# Side-chain swaps in a nanobody directed at a Rhizobiaceae DUF2218 protein

The site posed the problem of covering a largely nonpolar, helical surface while accommodating the charged residues at its rim. It belonged to a DUF2218 domain-containing protein from Rhizobiaceae, and the binder was a 116-residue nanobody (VHH). Nothing was measured in the laboratory: both the structures and the effect of each swap were computed.

Target sequence: MYKHIAEAFVAVAHAQRVTENICARVQDFCQSTVSVDPDRLLDFGDGRVIIRPVDEGLLVHVSAEHLVIFYGIRALLEGSLIKYLPRAEGAIEWLPADRAPFRAINRHVADDGAGKAKCP

Starting nanobody: EVQLVESGGGQVETGGSLRLSCQASGSLSSILYTAWFRQRPGKEREFVATIVIKFGYATYGSSVKGRFTISRDNAKSTVYLQMNSLKPEDTAVYYCYALQRNSHSWGQGTQVTVSS

Backbone model:
Amino acid sequence: MYKHIAEAFVAVAHAQRVTENICARVQDFCQSTVSVDPDRLLDFGDGRVIIRPVDEGLLVHVSAEHLVIFYGIRALLEGSLIKYLPRAEGAIEWLPADRAPFRAINRHVADDGAGKAKCP
Amino acid sequence: EVQLVESGGGQVETGGSLRLSCQASGSLSSILYTAWFRQRPGKEREFVATIVIKFGYATYGSSVKGRFTISRDNAKSTVYLQMNSLKPEDTAVYYCYALQRNSHSWGQGTQVTVSS
């Protein structure tokens, strides 16, 4: 069971093409890769990446059994993605997550700025 | 399996600098990424820095960002950790790590002691 889990949203144009390019750039590090529409799953053995292209970018889920694998996979993804990001602000913001992919990140990304609604 | 030999540890005063080296027993091109971790007294091993060899991309733990720099020299098959503005809290055993496609390697560790 993977102990270390984080998610990110990465704003990029042409998310599906970018996903294919990333998978090609990192596949040598993977034990296997699988498409489960709309997701791409990258299996590293002791870690896993799930990439979901959406209209405005990529949702990325990283999980790993060991801390060294977790930070290594995150750095690998960041390095493969950096050329698609705005130059000065290319850092990917990783958020803590749970085992259910994209539940935590969707709440964080969709939130605010949008609107705190409300009140009585 | 690659063997890793750390060097460059030692004792230094607060505010000082040290440069750690991690020499790999083969070309760095066979290594996917390397990392430095440290174990402070009474603490678990924690992430310090990593560099992805293929991309030259480096990331840092928040407690060292801005003070430490990881780099590599492919010709010497060596990864470096430049540690500046050292604090007593940086006192730890520092370990080099490397991932190859199907194997992991850790170095034996090198002690860094920062005195006040």

Numbering runs sequentially along each chain, with no antibody scheme applied. In the starting model, the binder's framework residues F37, F47 and W106 covered the target's L67, V68 and Y71, while CDR2 lay across target R25, F29 and the helical stretch from A75 to I82. Each variant was made from, and compared with, the best design so far, called the incumbent.

## L99K

The binder was modified by L99K in CDR3, and its predicted affinity rose sharply. The leucine had made no stable contact, whereas the lysine formed a salt bridge with target D46 and lay against target I69. Lysine probably suited this spot because its hydrocarbon stem can cover a nonpolar neighbor while its amine reaches a carboxylate. CDR2 contacts also rearranged, with binder K54 gaining a salt bridge to target D28. This variant became the incumbent.

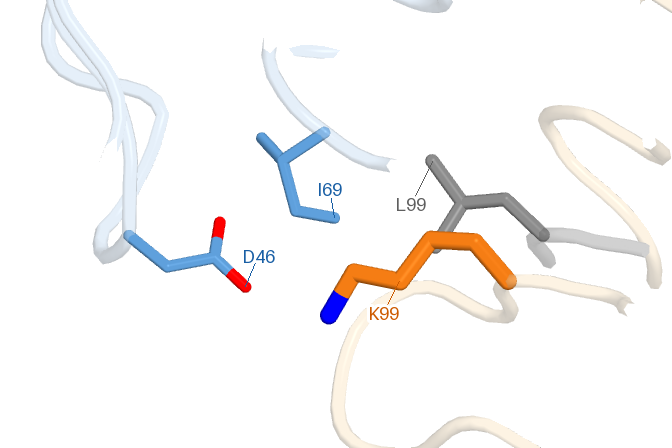
L99K is shown with target D46 and I69, the old side chain in gray, the new one in orange and target residues in blue. Dashes in these pictures mark polar contacts in a single prediction; the description keeps to bonds found in a majority of the models.

## Y57E

Benchmarked against the incumbent, the Y57E variant ranked far lower for predicted binding. In CDR2, the tyrosine had hydrogen-bonded to target R25 and covered L76, G79 and S80. Glutamate formed a salt bridge with R25 but otherwise touched only G79. The charge pair apparently could not repay the loss of a ring spread over the helix.

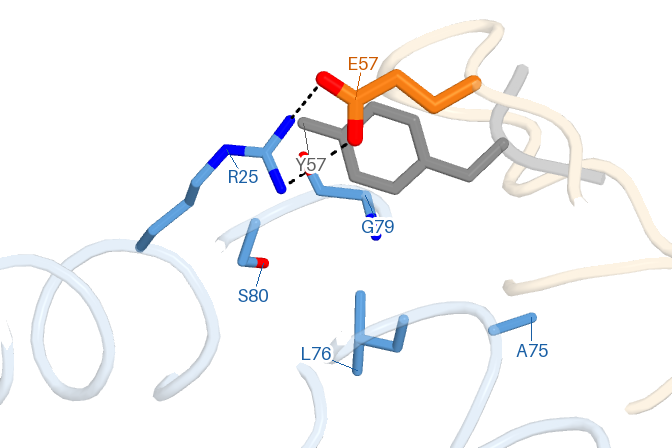
Y57E is shown with target R25, L76, G79 and S80.

## V52Q

On this prediction, V52Q would make binding much weaker. The CDR2 valine had nestled among target F29, A75 and L76, and with glutamine the binder could not be placed reliably. A longer, polar side chain was plausibly a poor match for this nonpolar recess.

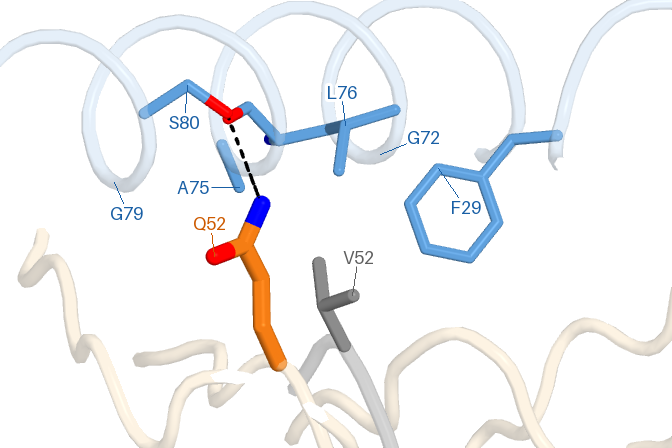
V52Q is shown with target F29, A75 and L76.

## V52F

With V52F, computed affinity fell steeply. Again no dependable binding arrangement emerged, so no new contacts could be assigned. Since phenylalanine is nonpolar and glutamine is polar, their shared outcome suggested that the space beside target F29, A75 and L76 called for valine's compact shape.

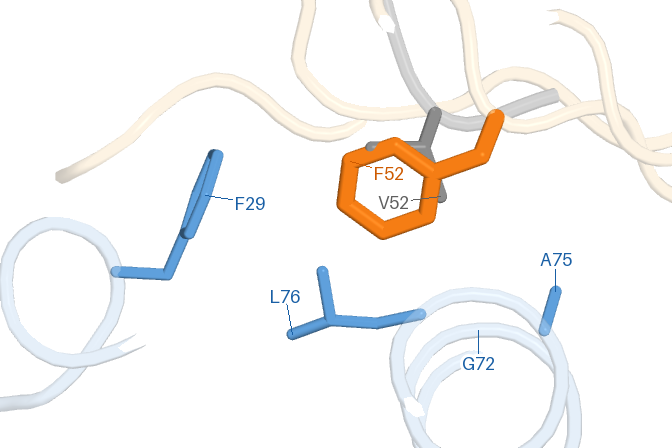
V52F is shown with target F29, A75 and L76.

## Y33G+Y97F+K99Y

The Y33G+Y97F+K99Y variant ranked far below the incumbent in modelled binding. Glycine gave up the CDR1 tyrosine's contact with target G72, while F97 stayed on target V68. Y99 still reached target I69 and D46, but a hydrogen bond replaced the salt bridge. Binder R101 also lost its hydrogen bonds to the backbone of target D28 and C30. Losing either the ring at 33 or the charge at 99 could have mattered, but the swaps were not separated.

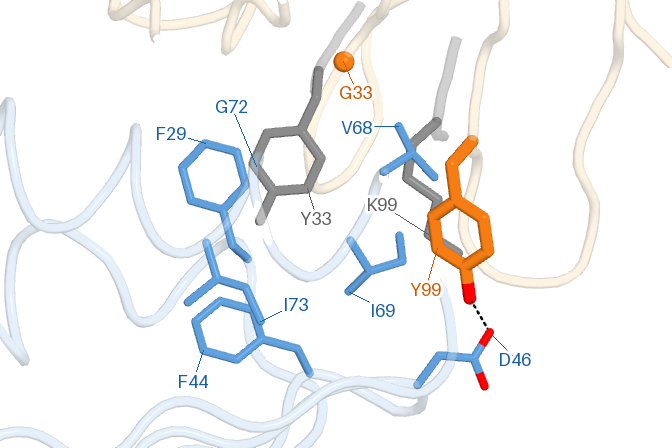
K99Y and Y33G are shown with target D46, I69 and G72.

## L32K+Y33T+R101I

L32K+Y33T+R101I was predicted to make binding much weaker. K32 kept the leucine's contact with target F29, but T33 only grazed target G72. Isoleucine at 101 settled against F29 and, having no side-chain donor, surrendered the arginine's hydrogen bonds to the backbone of target D28 and C30. Binder N102 gained a hydrogen bond to target Q31, which apparently did not offset the combined losses.

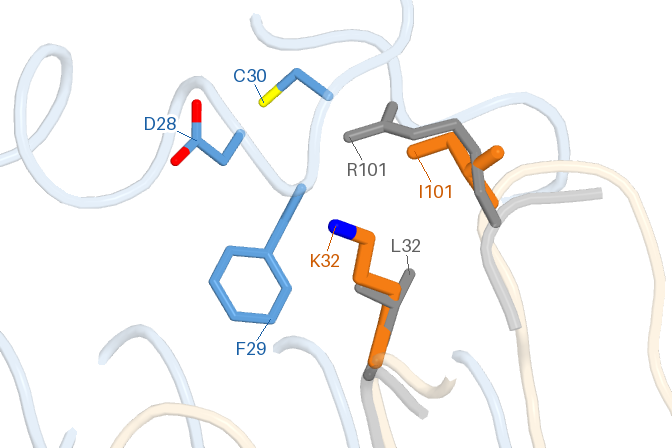
R101I and L32K are shown with target D28, F29 and C30.

## Y33Q+F55E+T59N

When the binder carried Y33Q+F55E+T59N, its predicted affinity dropped sharply. The binder shifted on the target, and Q33 left target G72 for F29, L76 and a hydrogen bond to the backbone of A75. In CDR2, E55 formed a salt bridge with target R25 but abandoned the phenylalanine's contacts with F29 and L76. N59 traded contact with target A75 for a hydrogen bond to E78. Taken together, the new polar bonds seemed a poor exchange for the aromatic rings.

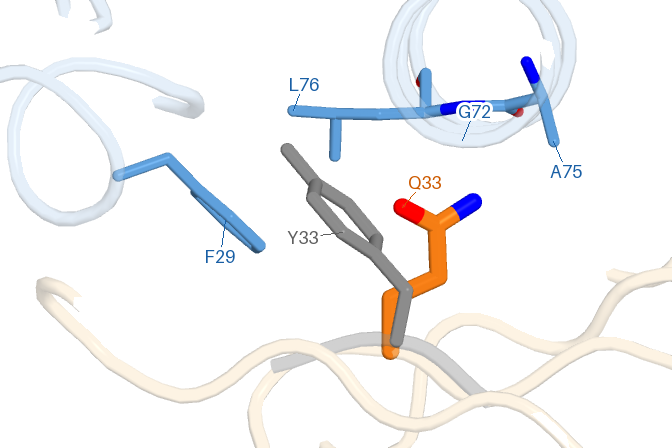
Y33Q is shown with target F29, G72, A75 and L76, with the old binder laid onto the new pose.

## F55W

Against the incumbent, F55W ranked higher for computed binding. Tryptophan kept the phenylalanine's contacts with target R25, F29 and L76 and extended to G79 and S80. Glycine leaves a flat patch on a helix, which the broad indole was probably well shaped to cover. Binder Y57 gained a hydrogen bond to target E78, while binder K54 lost its salt bridge to target D28. The variant became the incumbent, carrying F55W+L99K.

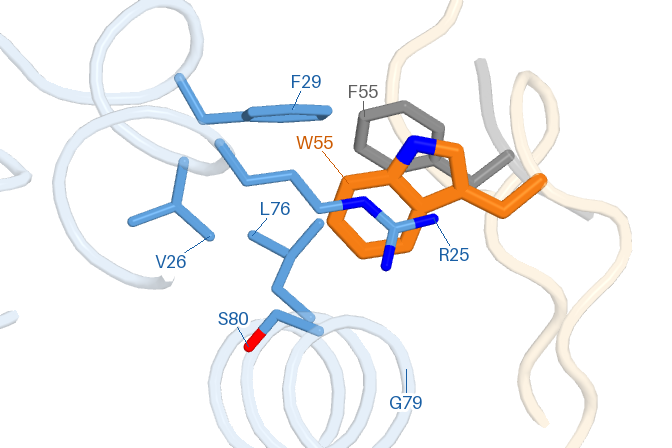
F55W is shown with target R25, F29, L76, G79 and S80.

## Y33W

According to the model, Y33W would leave binding about the same. The tyrosine had rested on target G72 and L76, and tryptophan added I69. There was evidently room for a larger ring, but the added contact brought no clear benefit, and Y33 was retained.

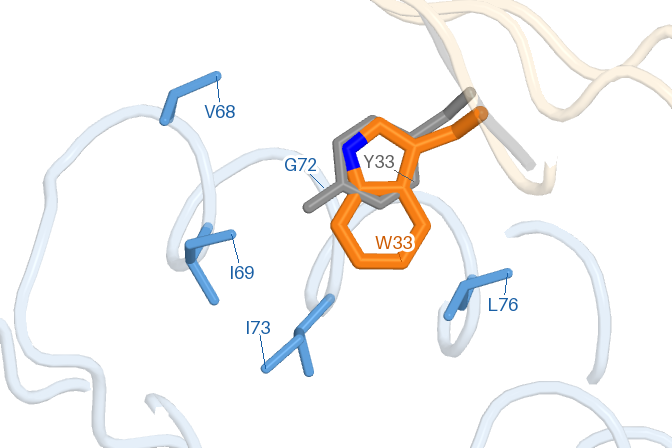
Y33W is shown with target I69, G72 and L76.

## T50D

The swap T50D was made in CDR2, and predicted affinity fell. Threonine had been in contact with target A75, whereas aspartate merely brushed Y71, G72 and A75. These residues offered no positive charge, so the carboxylate may have lost some hydration without gaining a partner.

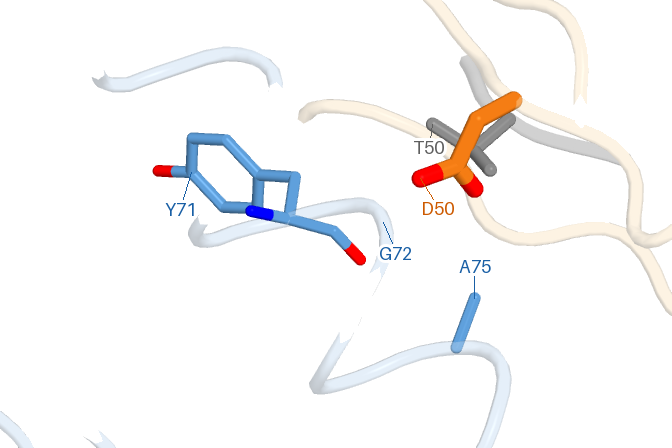
T50D is shown with target Y71, G72 and A75.

## Y33R+Y57D+Y97E

Compared with the incumbent, Y33R+Y57D+Y97E ranked far lower for predicted binding. The model found no reliable placement for the binder. The tyrosines had covered target G72 and L76 (Y33), A75, E78 and G79 (Y57), and V68 (Y97). Putting charges over this mostly nonpolar surface, including an acid near target E78, was a plausible cause, though no single swap could be blamed.

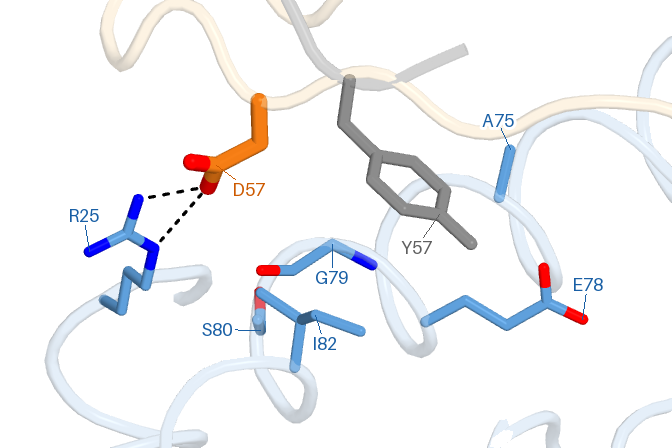
Y57D is shown with target A75, E78 and G79.

## W55K

In the computation, W55K made binding much weaker. Of the indole's contacts with target R25, F29, L76, G79 and S80, lysine kept only F29. Binder Y57 also lost its hold on target A75 and E78. A thin, flexible chain probably could not cover the patch, and its charge may have been unwelcome near target R25.

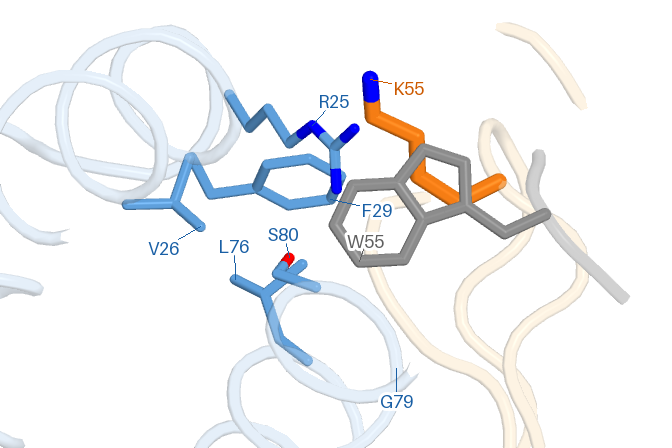
W55K is shown with target R25, F29, L76, G79 and S80.

## L32Y+Y57F+Y97R

With L32Y+Y57F+Y97R in the binder, modelled affinity rose. Y32 stayed on target F29, now pairing ring with ring. F57 lost the hydrogen bond to target E78 and the contact with A75, but remained on E78 and G79 and reached I82. R97 kept the contact with target V68, presumably through its hydrocarbon stem.

Elsewhere, binder Y33 gained target V68 and I69, and binder F37 gained target Y71, while a few other contacts lapsed, including that of binder W55 with target S80. The gain may have reflected better nonpolar packing, but it could be credited only to the set. All three swaps joined F55W+L99K in the new incumbent.

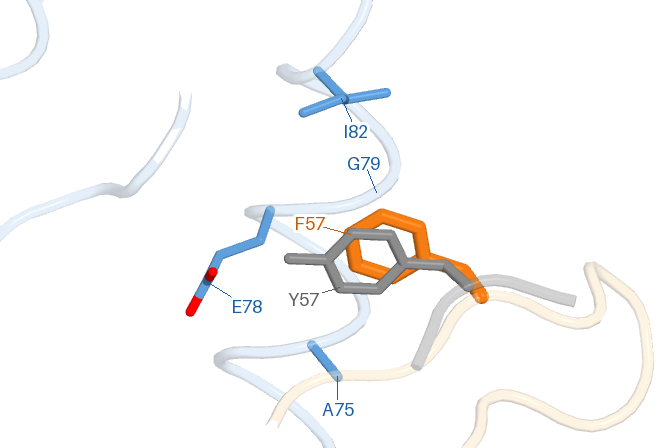
Y57F is shown with target A75, E78, G79 and I82.

## W55Y

The W55Y variant ranked far beneath the incumbent in predicted binding. Tyrosine held target F29 and L76 but no longer reached R25 or G79. The binder shifted, and its Y33 and F37 lost target V68 and Y71, respectively. The larger indole therefore seemed to help seat the whole nanobody.

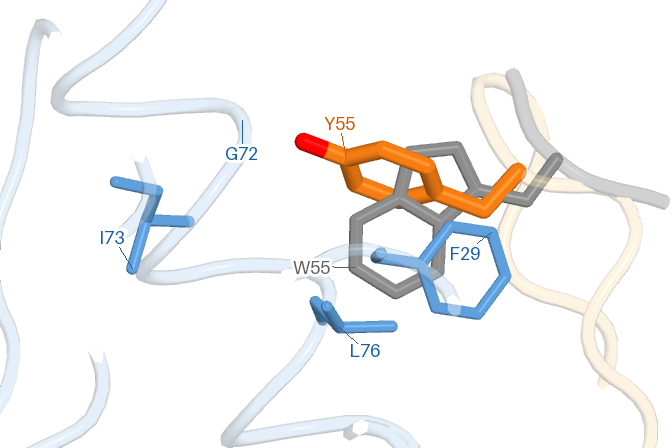
W55Y is shown with target F29 and L76, with the old binder laid onto the new pose.

## T50W

On this prediction, T50W would weaken binding greatly. In the incumbent, the threonine only skimmed target Y71, G72 and A75. Tryptophan hydrogen-bonded to the backbone of A75 and lay on E78, G79 and I82, but with the binder docked differently. Those last residues had been covered by binder F57, suggesting that the indole did not fit the original arrangement and displaced it.

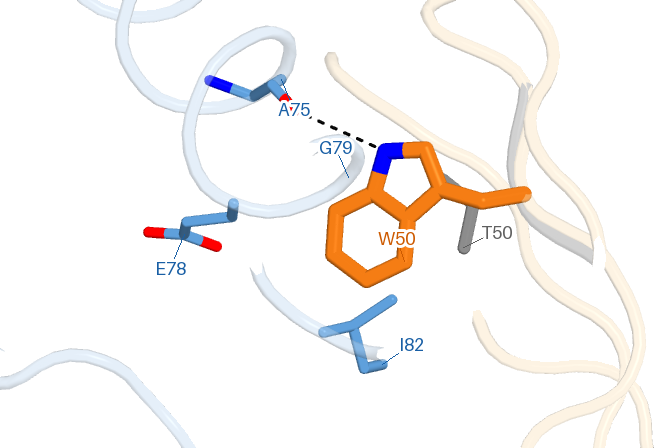
T50W is shown with target A75, E78, G79 and I82, with the old binder laid onto the new pose.

## T50S+W55F+H104Y

The binder received T50S+W55F+H104Y, and its computed affinity fell steeply. No trustworthy complex was obtained. The swaps altered the lightly engaged T50, shrank the ring spanning target R25, F29, L76 and G79, and enlarged the CDR3 histidine that had lain on target H66, V68 and I69. This variant alone could not distinguish their effects.

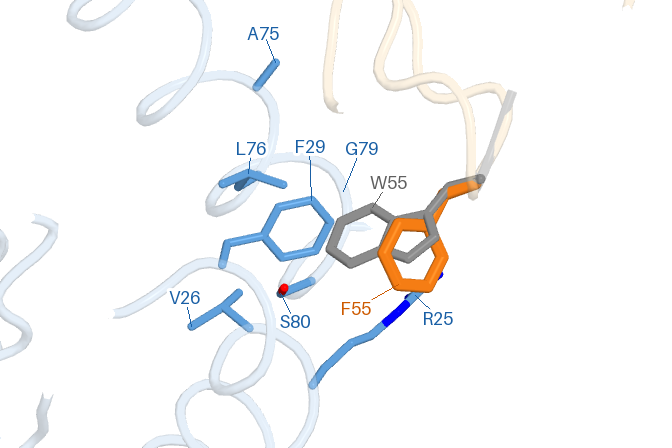
W55F is shown with target R25, F29, L76 and G79, with the variant laid onto the earlier design's pose.

## Y32W

Benchmarked against the incumbent, Y32W ranked about equally for predicted binding. Tryptophan rested on target F29 as tyrosine had, while binder W55 lost its own contact with F29. The larger ring appeared only to redistribute the covering of that residue, and Y32 was kept.

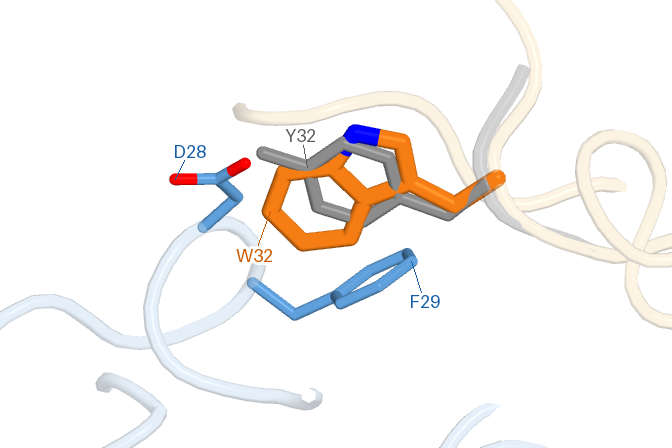
Y32W is shown with target D28 and F29.

## W55F

W55F alone was expected to make binding much weaker. Like tyrosine, phenylalanine kept target F29 and L76 but lost R25 and G79. The binder shifted, and its Y33, F37 and F57 lost target V68, Y71 and I82, respectively. The similar behavior of both smaller rings pointed to the indole's reach as the important feature. This swap could also have sufficed to explain the predicted drop with T50S+W55F+H104Y.

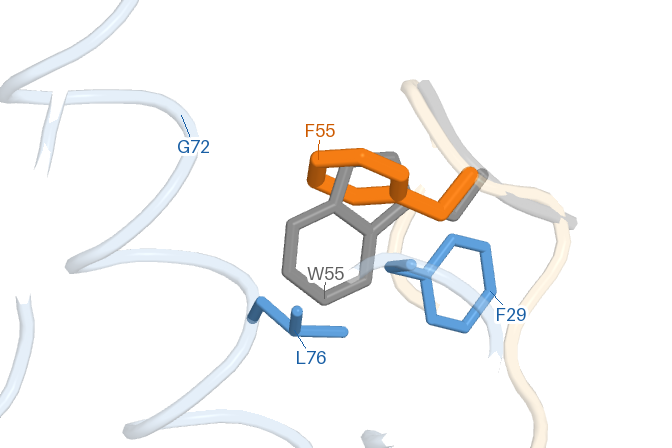
W55F is shown with target F29 and L76, with the old binder laid onto the new pose.

## The resulting design and the target's preferences

The best design overall carried L32Y+F55W+Y57F+Y97R+L99K. It ranked far above the starting nanobody for predicted binding, and its interface was modelled with confidence.

Final nanobody: EVQLVESGGGQVETGGSLRLSCQASGSLSSIYYTAWFRQRPGKEREFVATIVIKWGFATYGSSVKGRFTISRDNAKSTVYLQMNSLKPEDTAVYYCRAKQRNSHSWGQGTQVTVSS

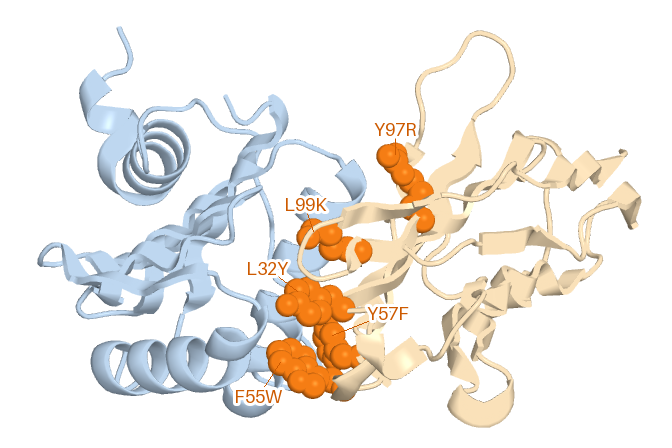
The final complex is shown with the target in pale blue, the binder in pale orange and the side chains that differ from the start as orange spheres.

The predictions most clearly favored two binder residues: lysine at 99, pairing with target D46 beside I69, and tryptophan at 55, spanning target R25, F29, L76 and G79. They also favored a compact valine at 52 against target A75 and L76, a small neutral residue at 50, and an aromatic ring at 57 over target G79. Either tyrosine or tryptophan served at 32, against target F29, and at 33, over target G72.

Binder F37, F47, R97 and H104 covered the target region from H66 to Y71, and binder R101 bonded to the backbone of target D28, although none of these was varied alone. The predictions argued against bulk at 50 or 52, an acid at 50, a smaller side chain at 55, and giving up aromatic coverage of the helix for a salt bridge to target R25. The clearest predicted benefit from charge came where it gave an idle position a partner at the rim and left the nonpolar center covered.